# Review of nanobody mutations against an Enterobacteriaceae porin

The target was a porin from Enterobacteriaceae.

Target sequence: KSSIYSTKPNKTQNFEAVLQYQFDFGLRPSIGYSYSKALDVAGYKDSDRLNYIEIGTWYYFNKNMNVYTAYQINLLDKSDYVLAHGLNTDDQLAVGIVYQF

Starting nanobody, numbered sequentially rather than by an antibody scheme: EVQLVESGGGLVQPGGSLRLSCAASGFTFSNYNMSWVRQAPGKGLEWIGRISALGLPLYNPSLKSLVTISRDNSKNTLYLQMNSLRAEDTATYYCAKGKGPFILAPDYYYMDYWGQGTTVTVSS

In silico complex, binder last:
């Protein structure tokens, strides 16, 4: 029954948008949105698979080093598709230090 | 288990073009941002760019005119197209998996799995 258990979507409808501004003193406030809907999935109606707002900022000490934080507000509902595929519906926090050569 | 396998490297003449591939397995490829990074002999890592889970690329500005990143989610494969290659593009090229679909991170280096790399040599 291998083919019946393949639930990859045949196609997706996607939207992404990002707005950022880099201040000369090193701060880069940012906001983004990402949305994806899975289409033509055997055994499921068309279902959202990504839906989140992300708010974050970077601070650049110089061209080689920055710190960042971002918080992802997860808007994805727990549909049958989402639960069956184990997709994340929780908010996420990212923090980090980046050093570039 | 997550696996990333780069291929397509080799010897190419200056001015030439090359397409690298990265075959991915062990995770839901379409949910993650993917990056290309290179390391020239004797130098540190240089971020080339990333492509979001949904196909939006962002590039290192110094390489933007020379490279194109794409992905085929139906084949679990990441691609790097390089054009007008120069000797300074000689490097080992790695693909890397991001930890999640964080759309705001054009320069992020928080990549949890890396391939073993494929070597590109640009020489006459």
């Amino acid at each position: 029954k291998s083919s019946i258990y393949s639930t990859k979507p045949n196609k997706t409808q996607n939207f992404e948008a990002v707005l950022q501004y880099q201040f000369d003193f090193g701060l880069r406030p940012s906001i983004g949105y990402s949305y994806s809907k899975a289409l033509d999935v055997a055994g499921y109606k068309d279902s959202d698979r990504l839906n989140y707002i992300e708010i974050g900022t970077w601070y650049y000490f110089n061209k080689n080093m920055n710190v960042y934080t971002a918080y992802q507000i997860n808007l994805l509902d727990k549909s049958d598709y989402v639960l069956a595929h184990g997709l994340n519906t929780d908010d996420q926090l990212a923090v980090g230090i980046v050093y570039q050569f | 288990e997550v696996q990333l396998v780069e291929s397509g490297g080799g010897l190419v003449q200056p001015g030439g073009s090359l397409r690298l591939s990265c075959a991915a397995s062990g995770f839901t490829f379409s949910n993650y941002n993917m990056s290309w990074v290179r390391q020239a002999p004797g130098k540190g890592l240089e971020w080339i760019g990333r492509i979001s889970a949904l196909g939006l690329p962002l590039y290192n500005p110094s390489l933007k005119s020379l490279v194109t990143i794409s992905r085929d989610n139906s084949k679990n494969t990441l691609y790097l197209q390089m054009n007008s290659l120069r000797a300074e593009d000689t490097a080992t090229y790695y693909c890397a998996k991001g930890k999640g679909p964080f759309i705001l991170a054009p320069d992020y280096y928080y990549m949890d799995y890396w391939g073993q790399g494929t070597t590109v040599t640009v020489s006459s």

Every structure and binding outcome here came from computation, not measurement.

## Mutant 1

Changing the binder's Leu54 to Tyr in CDR2 and Phe102 to Tyr in CDR3 lowered predicted affinity. Neither this mutant nor its parent, the starting design, could be placed reliably on the porin, so no contact explained the loss.

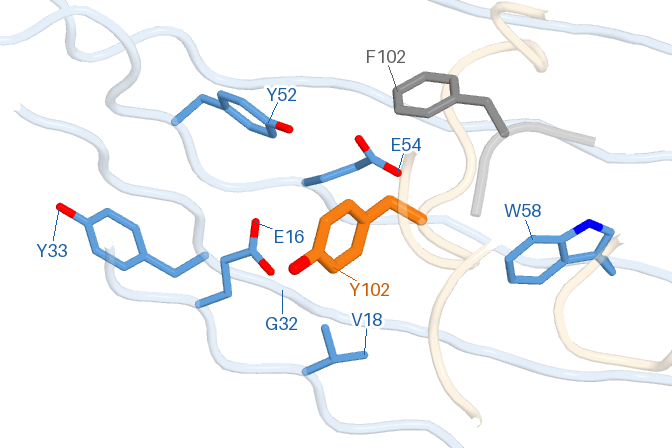
Phe102 to Tyr near target Tyr52 and Glu54, with the parent overlaid on the mutant's pose (old side chain gray, new orange, target residues blue). Only one of the repeated predictions is pictured each time, with dashes for its possible hydrogen bonds; the discussion ignores those that don't recur across predictions.

## Mutant 2

Ser52 to Asp in CDR2 was predicted to be deleterious. It added a negative charge, but with both poses uncertain, its surroundings were unknown.

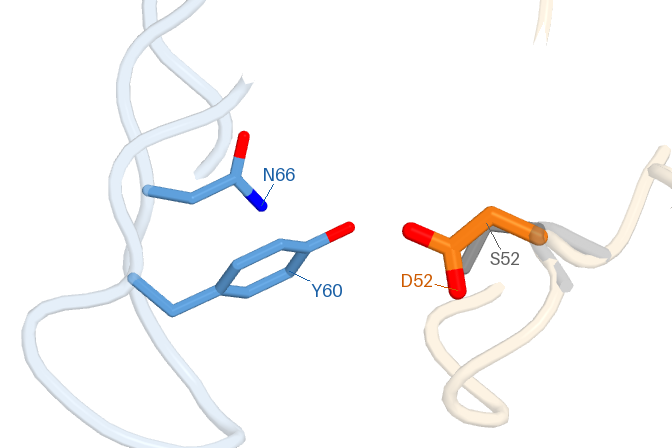
Ser52 to Asp near target Tyr60 and Asn66, with the parent overlaid on the mutant's pose.

## Mutant 3

Ala53 to Leu and Leu54 to Gly in CDR2, with Tyr109 to Gly in CDR3, left predicted binding essentially unchanged. The nanobody still lacked a well-defined position, and the parent was kept.

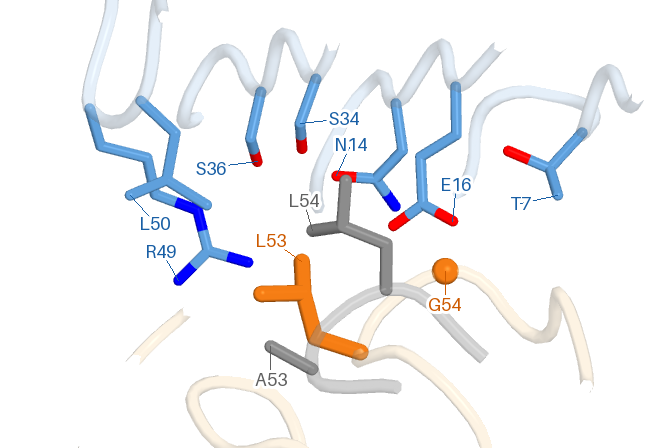
Ala53 to Leu and Leu54 to Gly near target Asn14, Ser36 and Leu50.

## Mutant 4

Leu104 to Ile and Tyr110 to Trp, both in CDR3, were together predicted to be neutral. Unlike the parent, this mutant had definable contacts. Ile104 lay against target Ser30, Ile31 and Glu54, with backbone hydrogen bonds to Glu54 and Trp58, while Trp110 met target Ala94. These brought no clear advantage, and neither mutation was retained.

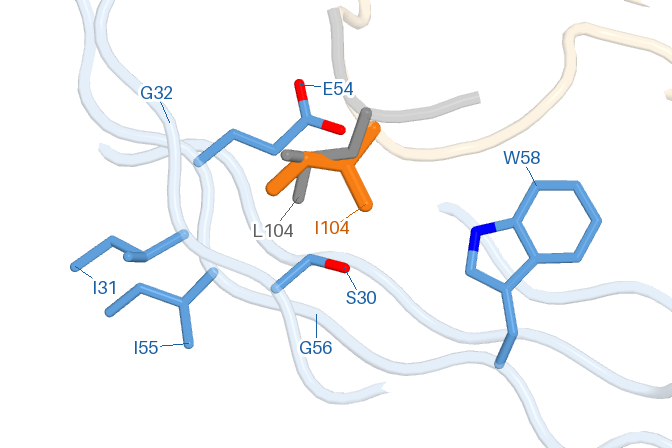
Leu104 to Ile near target Ser30, Ile31, Glu54 and Trp58.

## Mutant 5

Leu56 to Tyr in CDR2 increased predicted affinity. Where the leucine's position had been uncertain, tyrosine hydrogen-bonded to the backbone of target Asn14 and rested against Phe15 and Glu16. A ring tipped with a hydroxyl probably suited this patch by supplying both packing surface and a polar partner. This mutant became the parent.

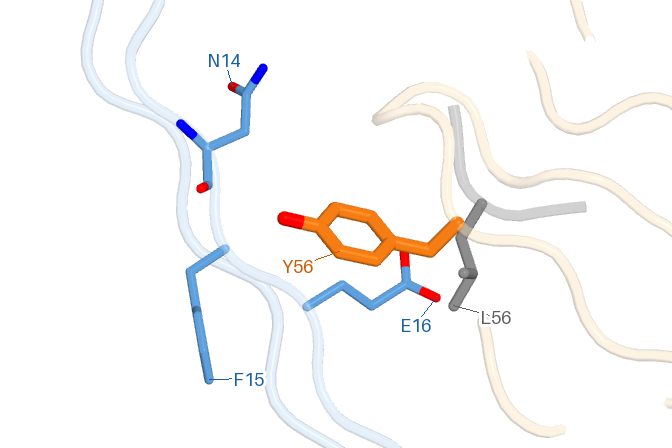
Leu56 to Tyr beside target Asn14, Phe15 and Glu16.

## Mutant 6

Reverting Tyr56 to Leu while changing Ala105 to Leu in CDR3 reduced predicted binding. The pose became uncertain again. Ala105 had only grazed target Glu54 and Trp58, so losing the tyrosine's contacts was a plausible cause, although the added bulk at 105 was not tested separately.

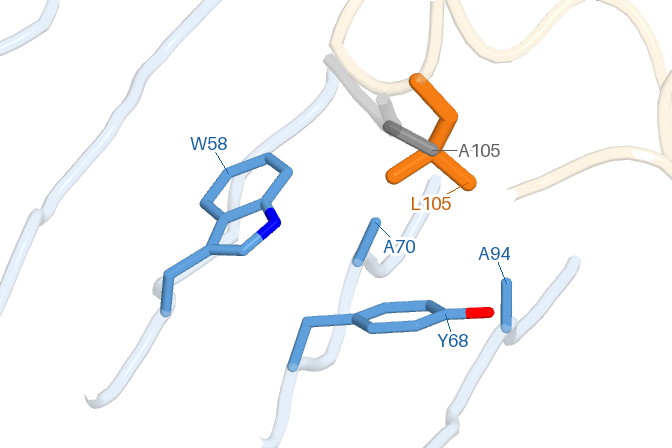
Ala105 to Leu near target Trp58, Tyr68, Ala70 and Ala94.

## Mutant 7

Leu54 to Arg in CDR2, with Pro106 to Ala and Tyr110 to Gly in CDR3, was predicted to destabilize the complex severely. In the parent, Leu54 had nestled against target Asn14, Ser36 and Leu50, Pro106 against target Trp58, and Tyr110 against target Tyr68. The mutant had no dependable pose; either the new charge or the trimmed side chains could have been responsible.

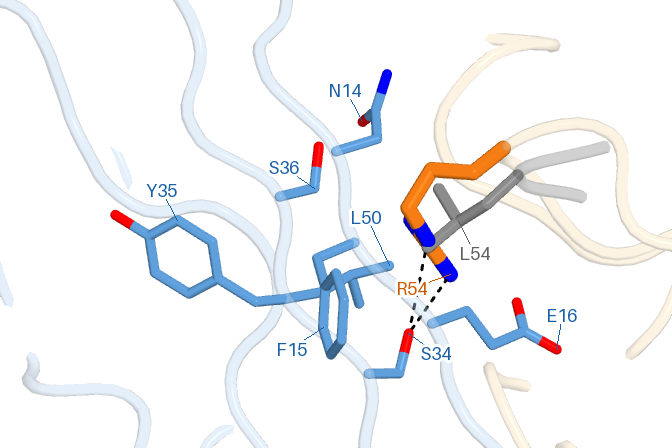
Leu54 to Arg near target Asn14, Ser36 and Leu50.

## Mutant 8

With Arg50 to Tyr, Leu54 to Val and Leu58 to Val, all in CDR2, predicted affinity was much lower. No reliable placement remained. Arg50 had formed a salt bridge with target Glu16, which neutral tyrosine could not reproduce. Valine also shortened the side chain that had reached target Leu50 from position 54, whereas Leu58 had merely brushed target Gln20. The three effects could not be separated.

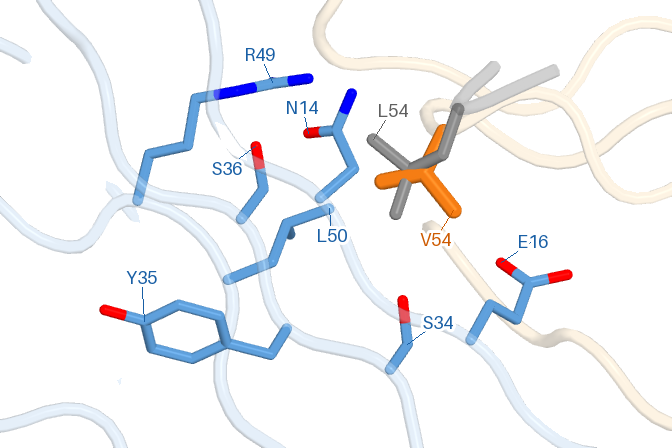
Leu54 to Val near target Asn14, Ser36 and Leu50.

## Mutant 9

Phe102 to Trp and Pro106 to Gln in CDR3 improved predicted binding. Tryptophan kept the phenylalanine's contacts with target Glu54, Ala70, Gln72, Gln92, Leu93 and Ala94, and also reached Tyr71. The small alanines there may have left room for a broader ring. Meanwhile, binder position 106 traded target Trp58 for Arg28. Neither mutation could be credited alone, and both were carried forward.

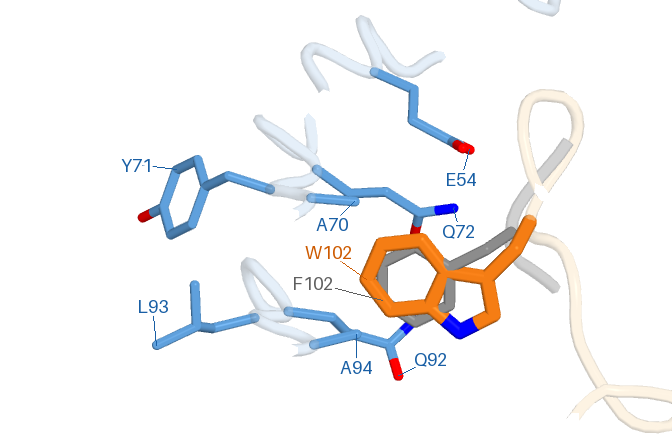
Phe102 to Trp among target Ala70, Tyr71, Gln72 and Ala94.

## Mutant 10

Tyr109 to Gly in CDR3 sharply decreased predicted affinity. The contacts did not explain this: tyrosine had only skimmed target Tyr68, and glycine skimmed Tyr68 and Val98. Glycine may have loosened the loop, a cost perhaps hidden in mutant 3, whose parent had no settled pose to lose.

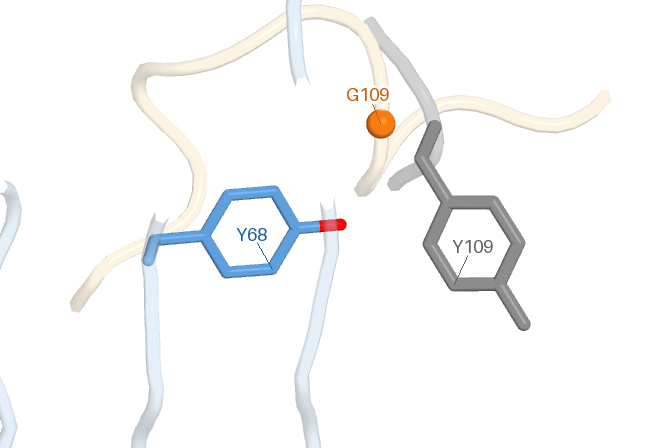
Tyr109 to Gly beside target Tyr68.

## Mutant 11

Leu58 to Tyr in CDR2 was predicted to be strongly deleterious. In this parent, leucine made a hydrophobic contact with target Val18, whereas the mutant could not be positioned with confidence. The larger, more rigid tyrosine may not have fitted there.

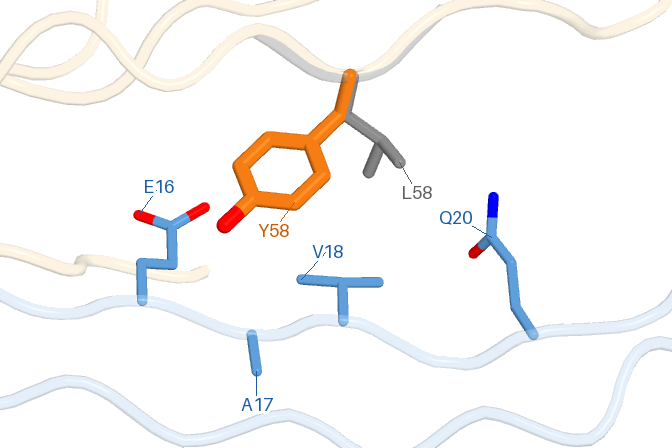
Leu58 to Tyr near target Val18 and Gln20, with the mutant overlaid on the parent's pose.

## Mutant 12

Leu58 to Pro in CDR2 and Leu104 to Lys in CDR3 greatly reduced predicted binding. Both leucines had touched target Val18, and Leu104 had also lain against target Ser30, Ile31, Glu54, Ile55 and Trp58. The mutant's pose was unresolved. Lysine may have put a charge among nonpolar groups, and proline may have distorted the backbone.

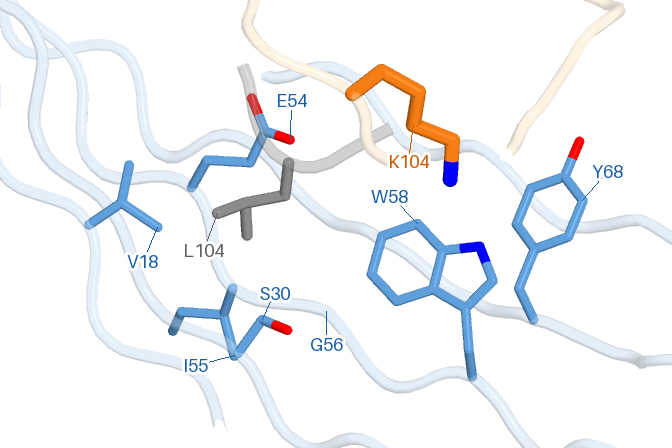
Leu104 to Lys near target Val18, Glu54 and Trp58, with the mutant overlaid on the parent's pose.

## Mutant 13

After Ser52 to Leu in CDR2 and Leu104 to Gly in CDR3, predicted affinity fell steeply. No trustworthy pose emerged. Leucine could not replace the serine's hydrogen bond to target Glu16, and glycine had no side chain to cover the patch around target Val18 and Trp58. Either loss might have sufficed.

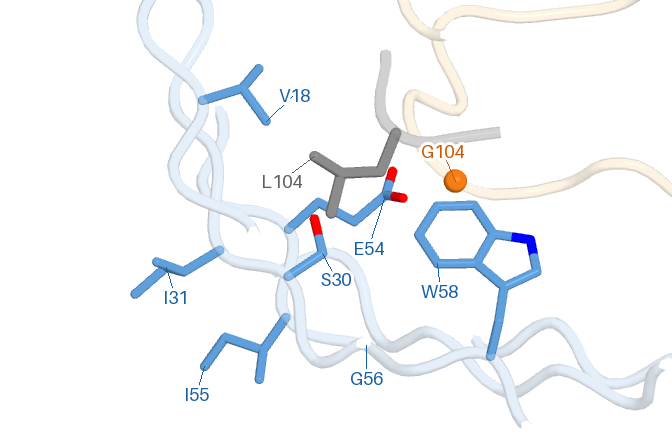
Leu104 to Gly near target Val18, Ile31, Ile55 and Trp58.

## Mutant 14

Thr28 to Ser and Asn31 to Asp in CDR1, with Ala53 to Ser in CDR2, were predicted to stabilize the complex. Ser28 hydrogen-bonded to target Lys8, which threonine had only grazed. Position 31, previously without a steady partner, now lightly touched the same lysine, possibly helped by the aspartate's opposite charge. Position 53 made no consistent contact before or after. All three entered the parent, their separate contributions unknown.

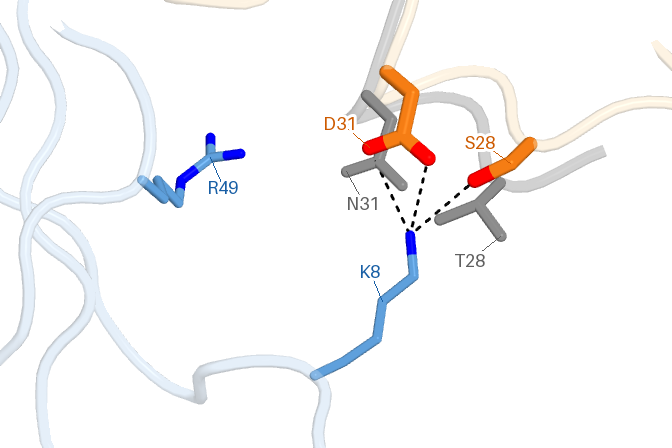
Thr28 to Ser and Asn31 to Asp near target Lys8 and Arg49.

## Mutant 15

Tyr56 to Gly in CDR2 gave far lower predicted affinity. The hydrogen bond to target Asn14 and the packing along Asn14, Phe15 and Glu16 gave way to a faint touch on Glu16. In CDR3, Ile103 gained contact with target Ser34, but Trp102 lost target Tyr71 and Leu104 lost a backbone hydrogen bond to target Arg28. The tyrosine thus appeared to help seat both loops.

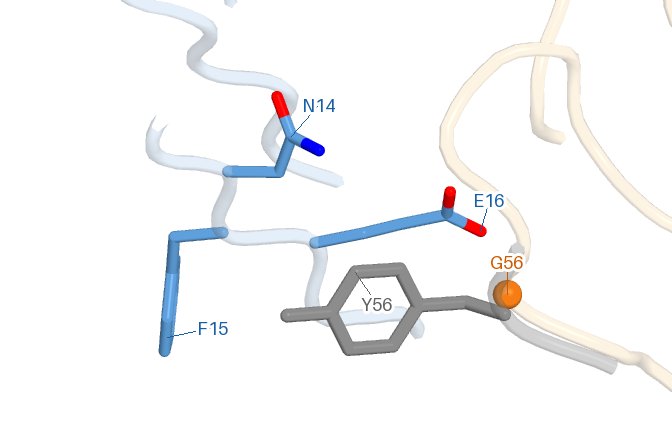
Tyr56 to Gly beside target Asn14, Phe15 and Glu16.

## Mutant 16

Ser52 to Thr in CDR2 decreased predicted affinity. Threonine kept the hydrogen bond to target Glu16 and added packing against it, so the contacts offered no clear cause. Its extra methyl group may have crowded the site.

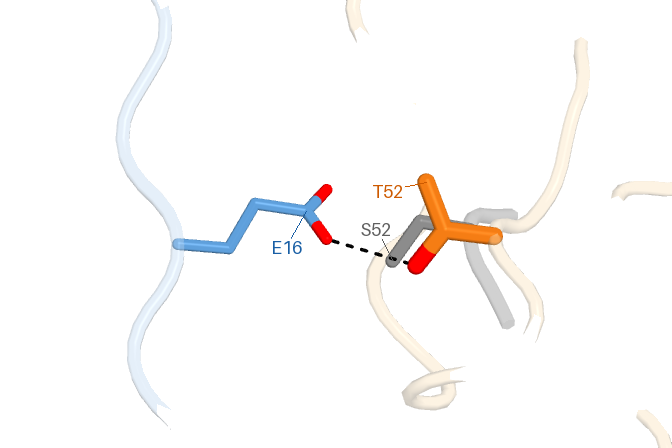
Ser52 to Thr beside target Glu16.

## Mutant 17

Tyr56 to Lys in CDR2 and Ile103 to Met in CDR3 were predicted to be highly destabilizing. Lysine lay against target Glu16 without forming a salt bridge and lost the tyrosine's hold on target Asn14 and Phe15. Methionine preserved the isoleucine's contacts with target Glu16, Gly32, Tyr52 and Glu54, adding Tyr33 and Ser34. Mutant 15 suggested the missing tyrosine as the cause, but methionine's own effect remained unknown.

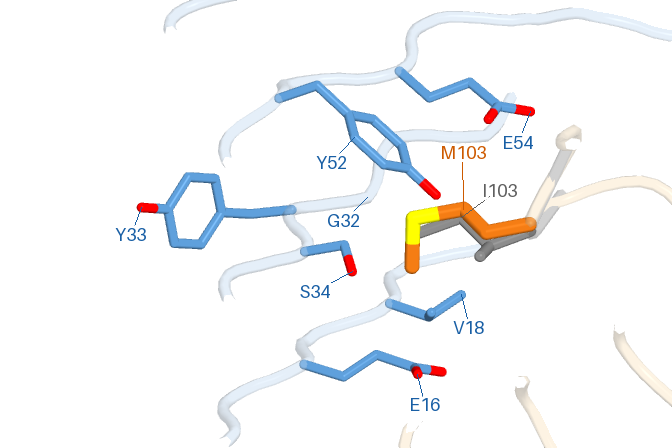
Ile103 to Met near target Gly32, Tyr33, Ser34 and Tyr52.

## Mutant 18

Arg50 to Ala in CDR2 drastically reduced predicted binding. It removed the salt bridge to target Glu16 and left the pose uncertain, suggesting that the long, positively charged side chain had helped anchor the nanobody.

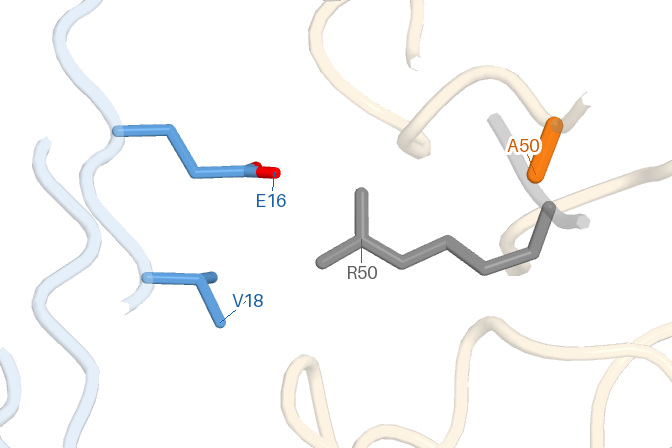
Arg50 to Ala near target Glu16 and Val18.

## The best design

Mutant 14 was the best overall, carrying Thr28 to Ser, Asn31 to Asp, Ala53 to Ser, Leu56 to Tyr, Phe102 to Trp and Pro106 to Gln. Its predicted affinity was far higher than the starting design's, although confidence in the modelled interface was only moderate.

Final sequence: EVQLVESGGGLVQPGGSLRLSCAASGFSFSDYNMSWVRQAPGKGLEWIGRISSLGYPLYNPSLKSLVTISRDNSKNTLYLQMNSLRAEDTATYYCAKGKGPWILAQDYYYMDYWGQGTTVTVSS

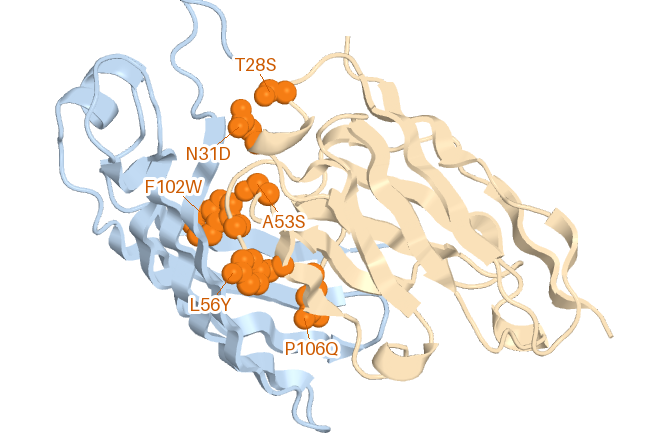
The final complex, with the target pale blue, the binder pale orange and side chains that differ from the start as orange spheres.

## What the predictions favored

In CDR2, the predictions favored surrounding target Glu16 with a salt-bridging arginine at binder position 50, a small hydrogen-bonding serine at 52, and a tyrosine at 56 that also reached the backbone of target Asn14. Leucines at 54 and 58 supplied neighboring packing.

In CDR3, they favored a broad aromatic at 102 and aliphatic side chains at 103 and 104, whose backbones hydrogen-bonded to target Glu54. Binder Gln106, Asp107 and Tyr108 added hydrogen bonds to target Gln20, Trp58 and Gln100, respectively, while polar CDR1 residues faced target Lys8. These preferences were less certain, resting on combined mutations or on contacts alone.

The clearest changes to avoid in the binder were stripping the side chain from Arg50, Tyr56 or Tyr109 and enlarging Ser52 or Leu58. Positive charge at 54 or 104 and glycine at 104 were also disfavored, though tested only alongside other mutations.